Q: What surface of the target does this binder cover?

A: A mostly helical stretch of RNA polymerase subunit sigma-70 from Bacteroidota, where hydrophobic side chains lie among arginines and lysines. The binder is a helical minibinder of 84 residues. Every structure and binding outcome here is computed, not measured.

Q: The target sequence is: MSEADSKIIEGCIKGKRHAQNKLYGKYAPLMLGVCLRYAKDKAEAEDILQEGFIKIFMNIKSFRSEGSFEGWMKRIIINTAITHIKQNLKYQYHTDIDEIEETHIVPEESGDDDSVVKIPRSQLMSIIQSLPEGYKMVFNLYVFEQLTHKEIAEILGVSVNTSKSQLSKARKLLSTKIAHLTGNKKIAIEG

The starting binder is: GMTREEVKEEAKRIGRKAVKIAVKDSIEEYGDLNEEFYFLDLVLYILAIDDFIRKNLPEEDADELSIEITKFMFEELKKEIKKQ

This is the structural model for those sequences.
Amino acid sequence: MSEADSKIIEGCIKGKRHAQNKLYGKYAPLMLGVCLRYAKDKAEAEDILQEGFIKIFMNIKSFRSEGSFEGWMKRIIINTAITHIKQNLKYQYHTDIDEIEETHIVPEESGDDDSVVKIPRSQLMSIIQSLPEGYKMVFNLYVFEQLTHKEIAEILGVSVNTSKSQLSKARKLLSTKIAHLTGNKKIAIEG
Amino acid sequence: GMTREEVKEEAKRIGRKAVKIAVKDSIEEYGDLNEEFYFLDLVLYILAIDDFIRKNLPEEDADELSIEITKFMFEELKKEIKKQ
Repeated sequence: MSEADSKIIEGCIKGKRHAQNKLYGKYAPLMLGVCLRYAKDKAEAEDILQEGFIKIFMNIKSFRSEGSFEGWMKRIIINTAITHIKQNLKYQYHTDIDEIEETHIVPEESGDDDSVVKIPRSQLMSIIQSLPEGYKMVFNLYVFEQLTHKEIAEILGVSVNTSKSQLSKARKLLSTKIAHLTGNKKIAIEG
Repeated sequence: GMTREEVKEEAKRIGRKAVKIAVKDSIEEYGDLNEEFYFLDLVLYILAIDDFIRKNLPEEDADELSIEITKFMFEELKKEIKKQ
């Protein structure tokens, strides 16, 4: 953590507006990237980001400098996203969820496929944002936040088996959508 | 098949390679070293590695190892970004 960062943090602790503006300007782009993975679109991501930064400024006196400041902020942003999305899951959970028919599309043969087709970040983000809320939430918490199914179940108020099922379905749906974009080409990671 | 330790070491090898590719490609295309967008770039590799692990280990072991490997990849990503 740089000396410049320490001075910005000190100004934020003292409630100085120019320090808050500097902190926001420095970290908002990074934190927006986190919010985008949880949101349905950019507008929702920006709402989560704004709420998260309000909480950061309200709680910055509690930062103990024992861990990374960026990590501390990210934890607040993620918790804000979880709270925001759980209200949406409450709506979806109240509606009967019919049996989801899984279309298993597995590229069996990509024989002469020598190239790795990359997906632009914007398309990959759109695919993640398009996931049903339950799938998206479990996918983010498991993959990007490295939480166990037990931890996810506690956070979301679901069973461990539901968390596992939602992750499995999220992975399958993501893989299917990615395969459609790449013309069923595989990721060329040798071995 | 493969032992748990063999699966772990192979997953680490693939993960380390994936991280190097992701960082190199981001620098060439965007010139920006924003680690959060690099995490997004890794999602395809994380899914592929998870599939590899699940094919070779029982579900409980696969869940544990997948989390461990993803954490390893994030740490490798941080190291690789610092080299730039």

Each design is compared with the reference, the best so far. Does binding get better or worse with binder Phe37 to Leu, in helix 2?

A: Far better, most likely. Both side chains rest against target Arg121, but with leucine, binder Tyr30 gains a hydrogen bond to that arginine's backbone and binder Asp32 a salt bridge to its side chain. Binder Asp51 also pairs with target Arg171. The smaller residue may let its neighbors settle closer. This design becomes the reference.

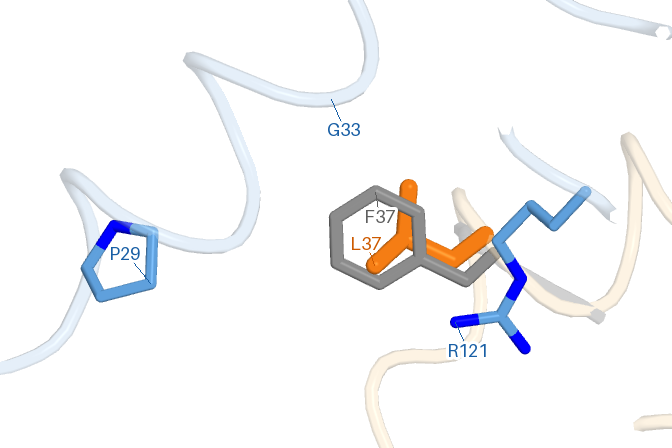
Phe37 to Leu near target Pro29, Gly33 and Arg121, with the old side chain gray, the new one orange and target residues blue. The close-ups each come from a single predicted structure, whose polar contacts are dashed; some don't hold up in repeat predictions, and the text doesn't count them.

Q: Does Leu44 to Gln, in helix 2, undermine what the reference does well?

A: No, it is predicted to build on it. Leucine meets target Ile178. Glutamine keeps that contact, reaches target Ile119 and Ile187, and hydrogen-bonds to the Ile119 backbone. Its amide seems to suit a loop that offers backbone among hydrophobic side chains. Gln44 is carried forward.

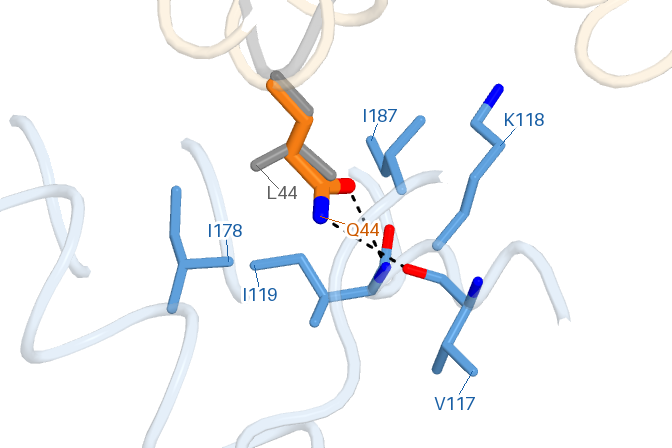
Leu44 to Gln beside target Ile119, Ile178 and Ile187.

Q: True or false: Leu40 to Val, in helix 2, strengthens binding.

A: False; predicted binding is essentially unchanged. Both residues touch target Leu124 and Met125, and valine trades target Arg121 for Arg37 and Phe144. It apparently covers enough of this hydrophobic patch. The reference keeps Leu40.

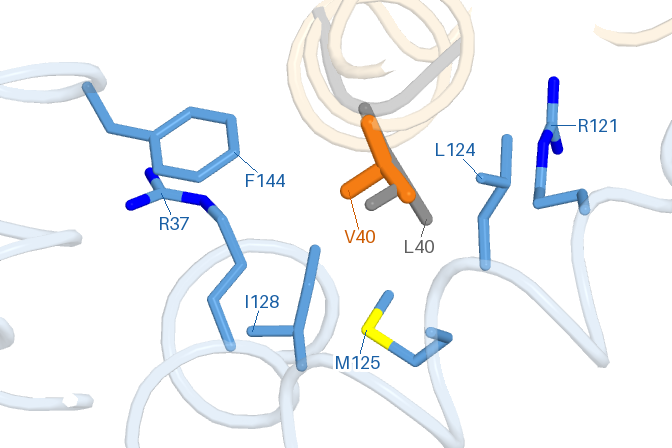
Leu40 to Val among target Arg37, Leu124, Met125 and Phe144.

Q: Is binding better or worse with Glu36 to Pro, early in helix 2?

A: Worse, most likely. Glutamate lies against target Leu30, Gly33 and Val34 and forms salt bridges with target Arg37 and Lys74. Here proline only grazes target Pro29. Losing hold of that helix probably explains the cost, and the reference stands.

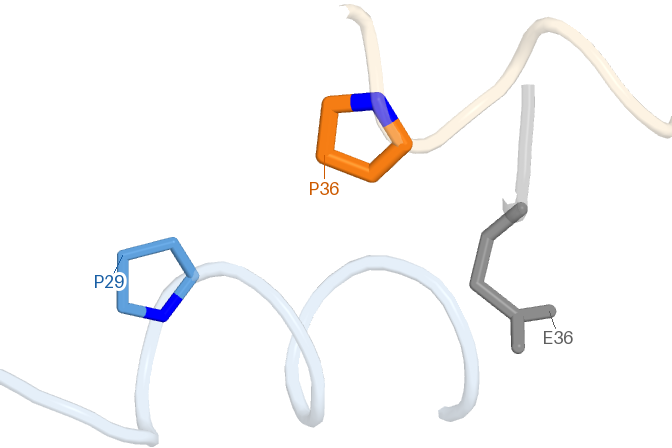
Glu36 to Pro near target Pro29, with the old binder laid onto the new pose.

Q: Does Leu40 to Tyr undermine the reference?

A: Yes, in the prediction. Tyrosine hydrogen-bonds to the backbone of target Arg37 and touches target Met125 and Ile128, but gives up Arg121 and Leu124. A large ring with a polar tip may fit less well than leucine or valine.

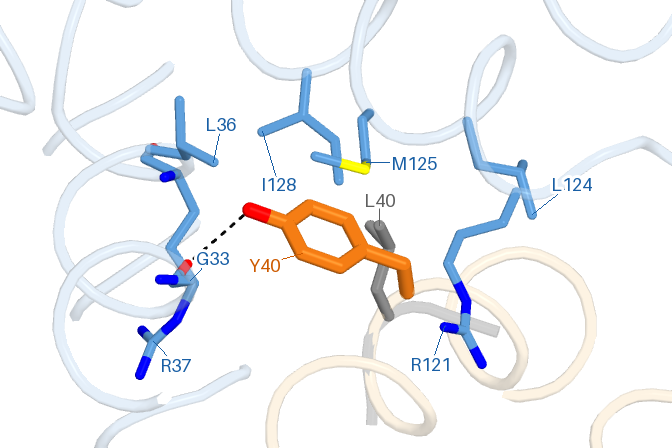
Leu40 to Tyr among target Arg37, Leu124, Met125 and Ile128.

Q: True or false: combining Glu36 to Asp, Leu40 to Ala and, in helix 3, Phe74 to Val strengthens binding.

A: False; computed binding gets far weaker. Binder Asp36 keeps the salt bridges but loses target Leu30 and Gly33, Ala40 hardly reaches its hydrophobic patch, and Val74 loses target Phe144. Each side chain shrinks, so lost packing is plausible, though no single mutation can take the blame.

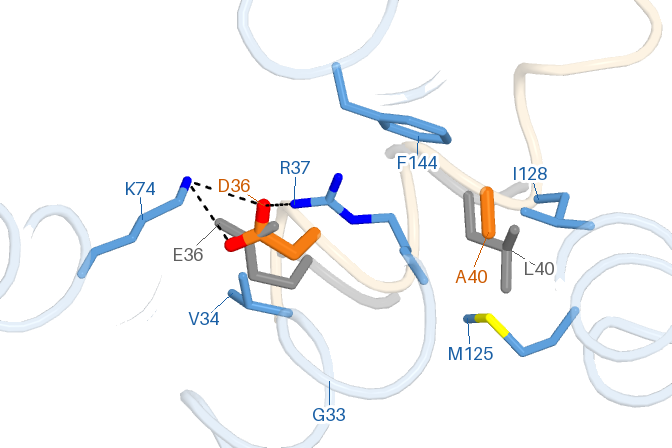
Glu36 to Asp and Leu40 to Ala near target Val34, Arg37, Lys74 and Met125.

Q: Which way does binding go with Asp32 to Ser, in a binder loop?

A: It probably gets worse. Aspartate forms a salt bridge with target Arg121, whereas neutral serine only brushes it. That suggests a negative charge is useful here, and Asp32 stays.

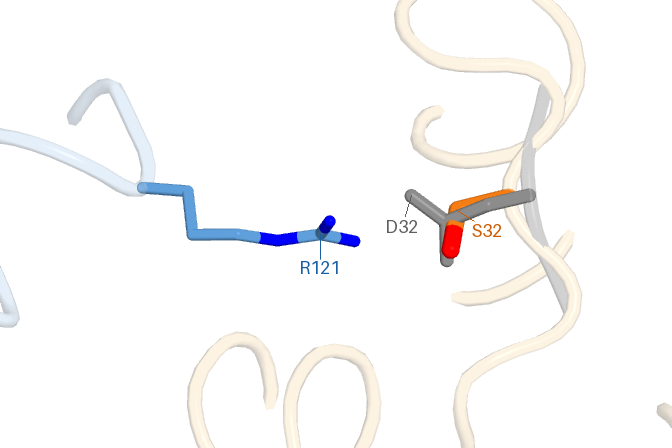
Asp32 to Ser beside target Arg121.

Q: Does Asp50 to Asn, in helix 2, set the reference back?

A: No, it is expected to keep pace. Aspartate leans on target Arg171 and pairs with its charge, while asparagine makes only faint contact. This salt bridge seems dispensable, perhaps because binder Asp51 also pairs with that arginine. The reference is unchanged.

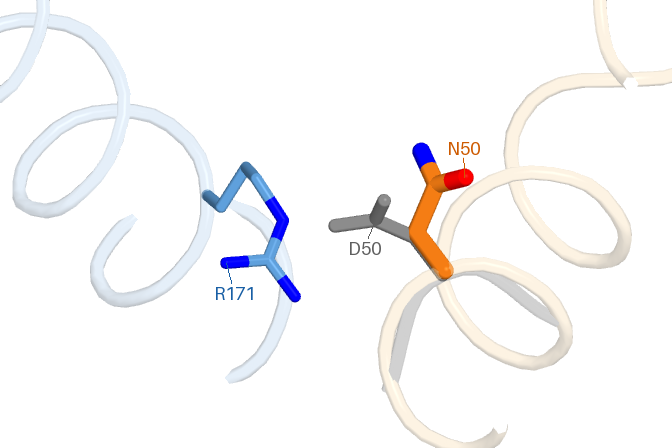
Asp50 to Asn beside target Arg171.

Q: True or false: Lys17 to Arg, in helix 1, strengthens binding.

A: False; modelled binding is about the same. Lysine skims target Glu190, and arginine rests on Gly191 at the end of the target chain. The charge is conserved, and this peripheral contact seems to add little. Lys17 stays.

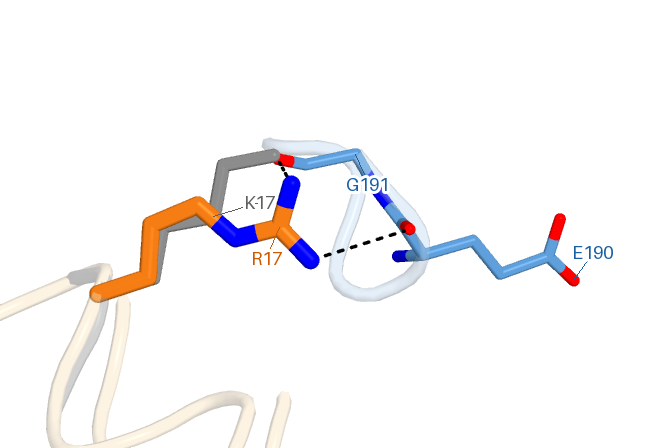
Lys17 to Arg near target Glu190 and Gly191.

Q: Does binding improve or decline with Leu37 to Val?

A: It is predicted to decline sharply. Valine still touches target Arg121 and adds a backbone hydrogen bond to it, while binder Tyr30 loses its own bond there. These contacts hardly explain so large a drop. Valine branches close to the backbone and favors helices less, so the position may need leucine's shape and not just something smaller than phenylalanine.

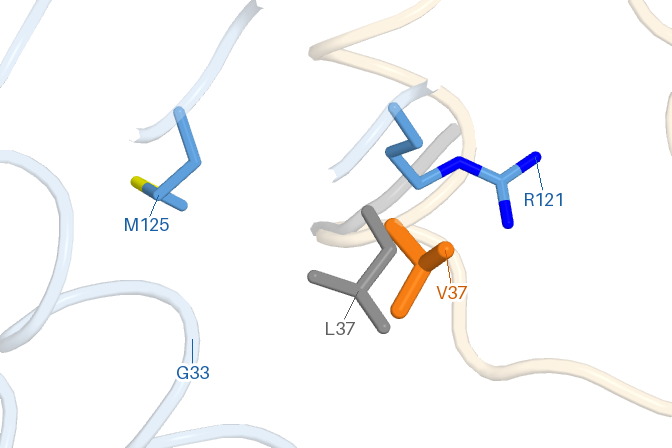
Leu37 to Val near target Gly33, Arg121 and Met125.

Q: Does Gln44 to Phe undermine the reference?

A: Yes, severely, by the prediction. Phenylalanine contacts target Ile119, Ile178 and Ile187 as glutamine does, but its ring cannot hydrogen-bond to the Ile119 backbone. Leucine also lacks that bond and trails glutamine, which points to the amide as the useful feature.

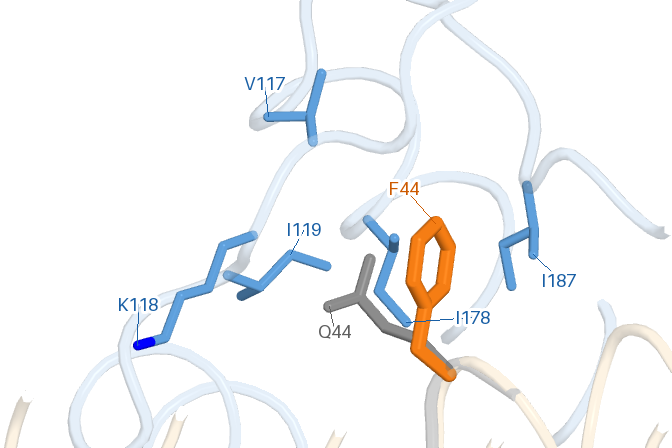
Gln44 to Phe beside target Ile119, Ile178 and Ile187.

Q: True or false: Ile14 to Val, in helix 1, tightens binding.

A: False; computed binding hardly moves. Either residue sits against target Ile189, so isoleucine's extra carbon appears unimportant. The reference retains Ile14.

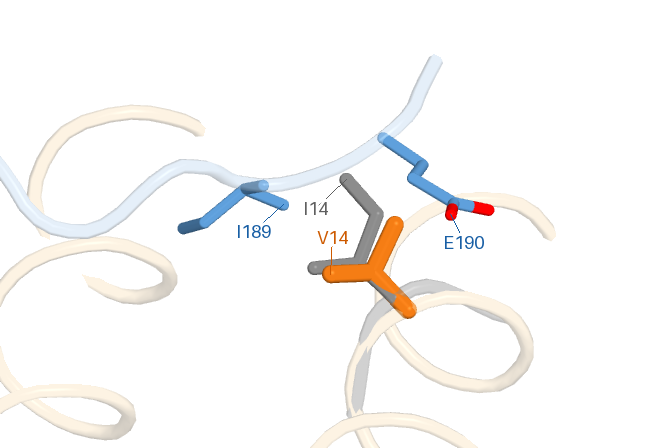
Ile14 to Val near target Ile189 and Glu190.

Q: Is binding better or worse with Tyr38 to Phe, in helix 2?

A: Most likely neither. Both rings only graze target Arg121, and the hydroxyl seems to contribute little. The mutation is not carried forward.

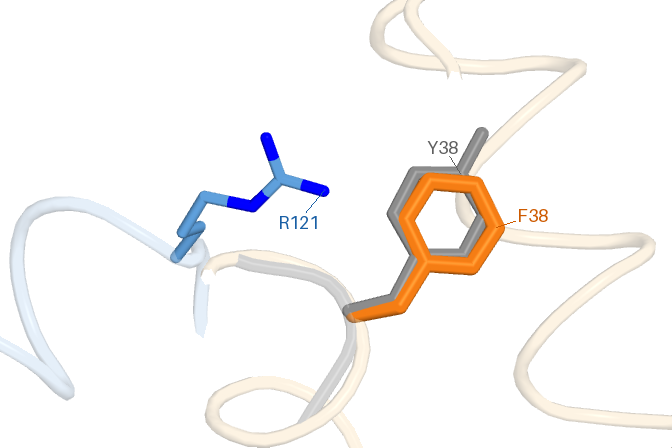
Tyr38 to Phe near target Arg121.

Q: Does Lys71 to Glu, in helix 3, undercut the reference?

A: Yes, predicted binding is weaker. Lysine lies against target Gln146, while glutamate just brushes target Tyr142. The whole binder shifts, gaining salt bridges elsewhere but pulling its Tyr30 off target Arg121. The cost of reversing the charge may therefore be spread across the interface.

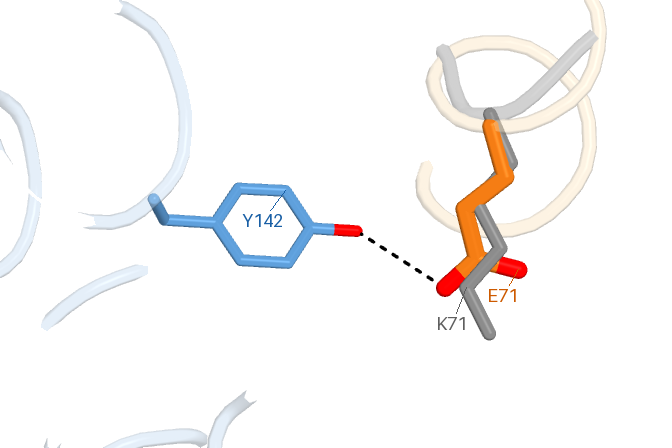
Lys71 to Glu near target Tyr142, with the old binder laid onto the new pose.

Q: True or false: Ser26 to Ala in helix 1, Glu36 to Pro, and Ile67 to Lys in helix 3 together strengthen binding.

A: False; binding is expected to weaken. Binder position 26 makes little contact either way. Pro36 touches target Leu30 and Val34 but lacks Gly33 and the salt bridges. Lys67 keeps target Tyr142 and Gln146, loses Thr148, and hydrogen-bonds to the backbone of Gln146 and Leu147. Their effects cannot be separated, and none is kept.

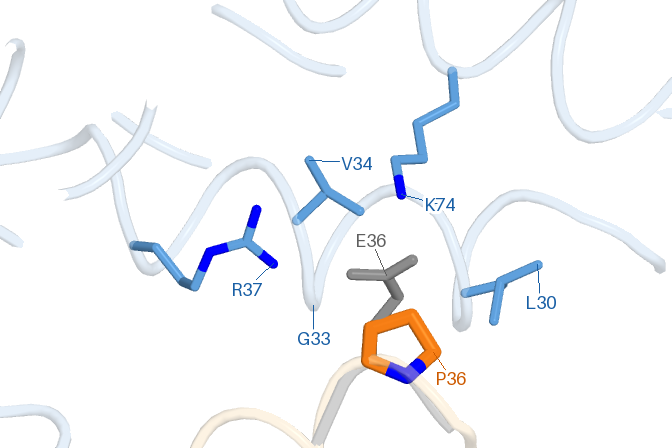
Glu36 to Pro near target Leu30, Gly33, Val34, Arg37 and Lys74.

Q: Does binding get better or worse with Glu36 to Pro, Tyr38 to Leu and Phe39 to Lys, all in helix 2?

A: Better, most likely. Binder Pro36 now covers target Leu30, Gly33 and Val34 as glutamate does, though without salt bridges, and binder Leu37 also reaches Gly33. Like the residues they replace, Leu38 grazes target Arg121 and Lys39 lies against target Phe144. Proline alone fares worse, so its new neighbors may help seat the start of the helix, but the credit belongs to the combination. All three enter the reference.

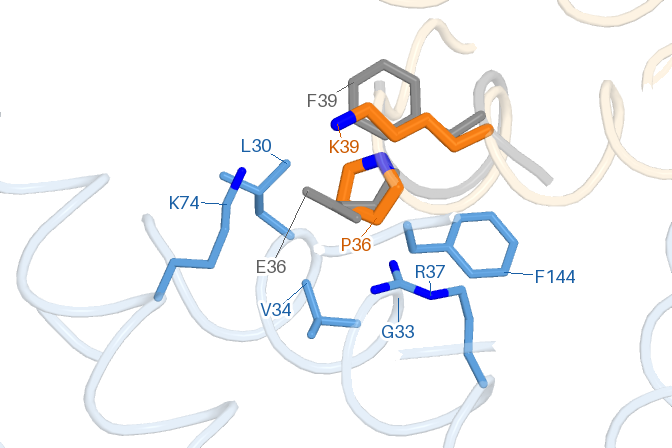
Glu36 to Pro and Phe39 to Lys near target Leu30, Gly33, Val34 and Phe144.

Q: Does Leu38 to Trp undermine this reference?

A: Yes, according to the prediction. Neither residue does more than brush target Arg121, but binder Ser26 loses its hydrogen bond to that arginine, binder Asp41 its packing against it, and binder Lys17 its contact with target Ile189. The bulky ring may disturb the fit indirectly. Leu38 stays.

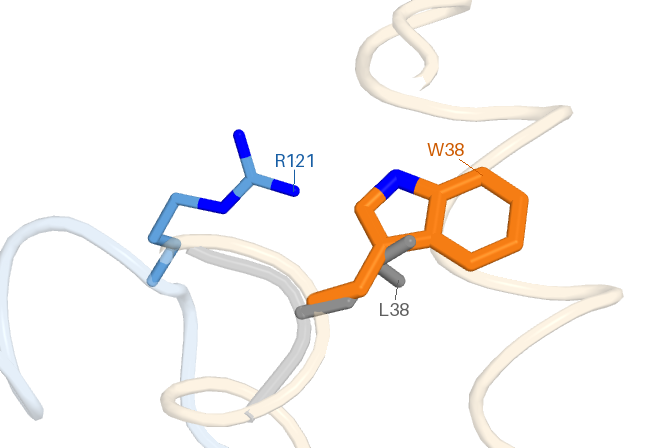
Leu38 to Trp near target Arg121.

Q: Which design ranks best overall?

A: The one carrying Pro36, Leu37, Leu38, Lys39 and Gln44. It is predicted to bind far better than the start, with a confidently modelled interface.

Its sequence is: GMTREEVKEEAKRIGRKAVKIAVKDSIEEYGDLNEPLLKLDLVQYILAIDDFIRKNLPEEDADELSIEITKFMFEELKKEIKKQ

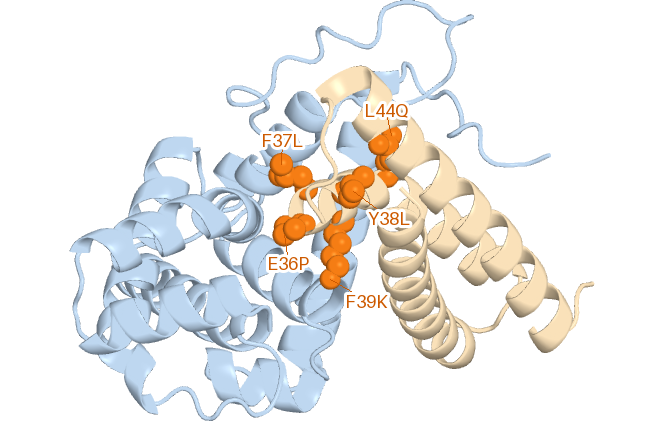
The final complex, with the target pale blue, the binder pale orange and side chains that differ from the start as orange spheres.

Q: What does this target want from a binder?

A: The predictions favor an interface carried by binder helix 2. They prefer leucine at 37 beside target Arg121, with binder Asp32 and Asp41 supplying negative charge nearby. Position 40 suits a medium aliphatic residue against target Met125, and 44 a glutamine that bonds to the backbone of target Ile119. Position 36 should cover target Leu30, Gly33 and Val34, with proline favored only alongside binder Leu38 and Lys39. In helix 3, binder Ile67, Lys71 and Phe74 cover the patch around target Tyr142, Phe144 and Gln146.

Conservative changes at binder positions 14, 17 and 50 make little computed difference. The predictions disfavor phenylalanine or valine at 37, tryptophan at 38, tyrosine at 40 and phenylalanine at 44, as well as removing the charge at 32 or reversing it at 71.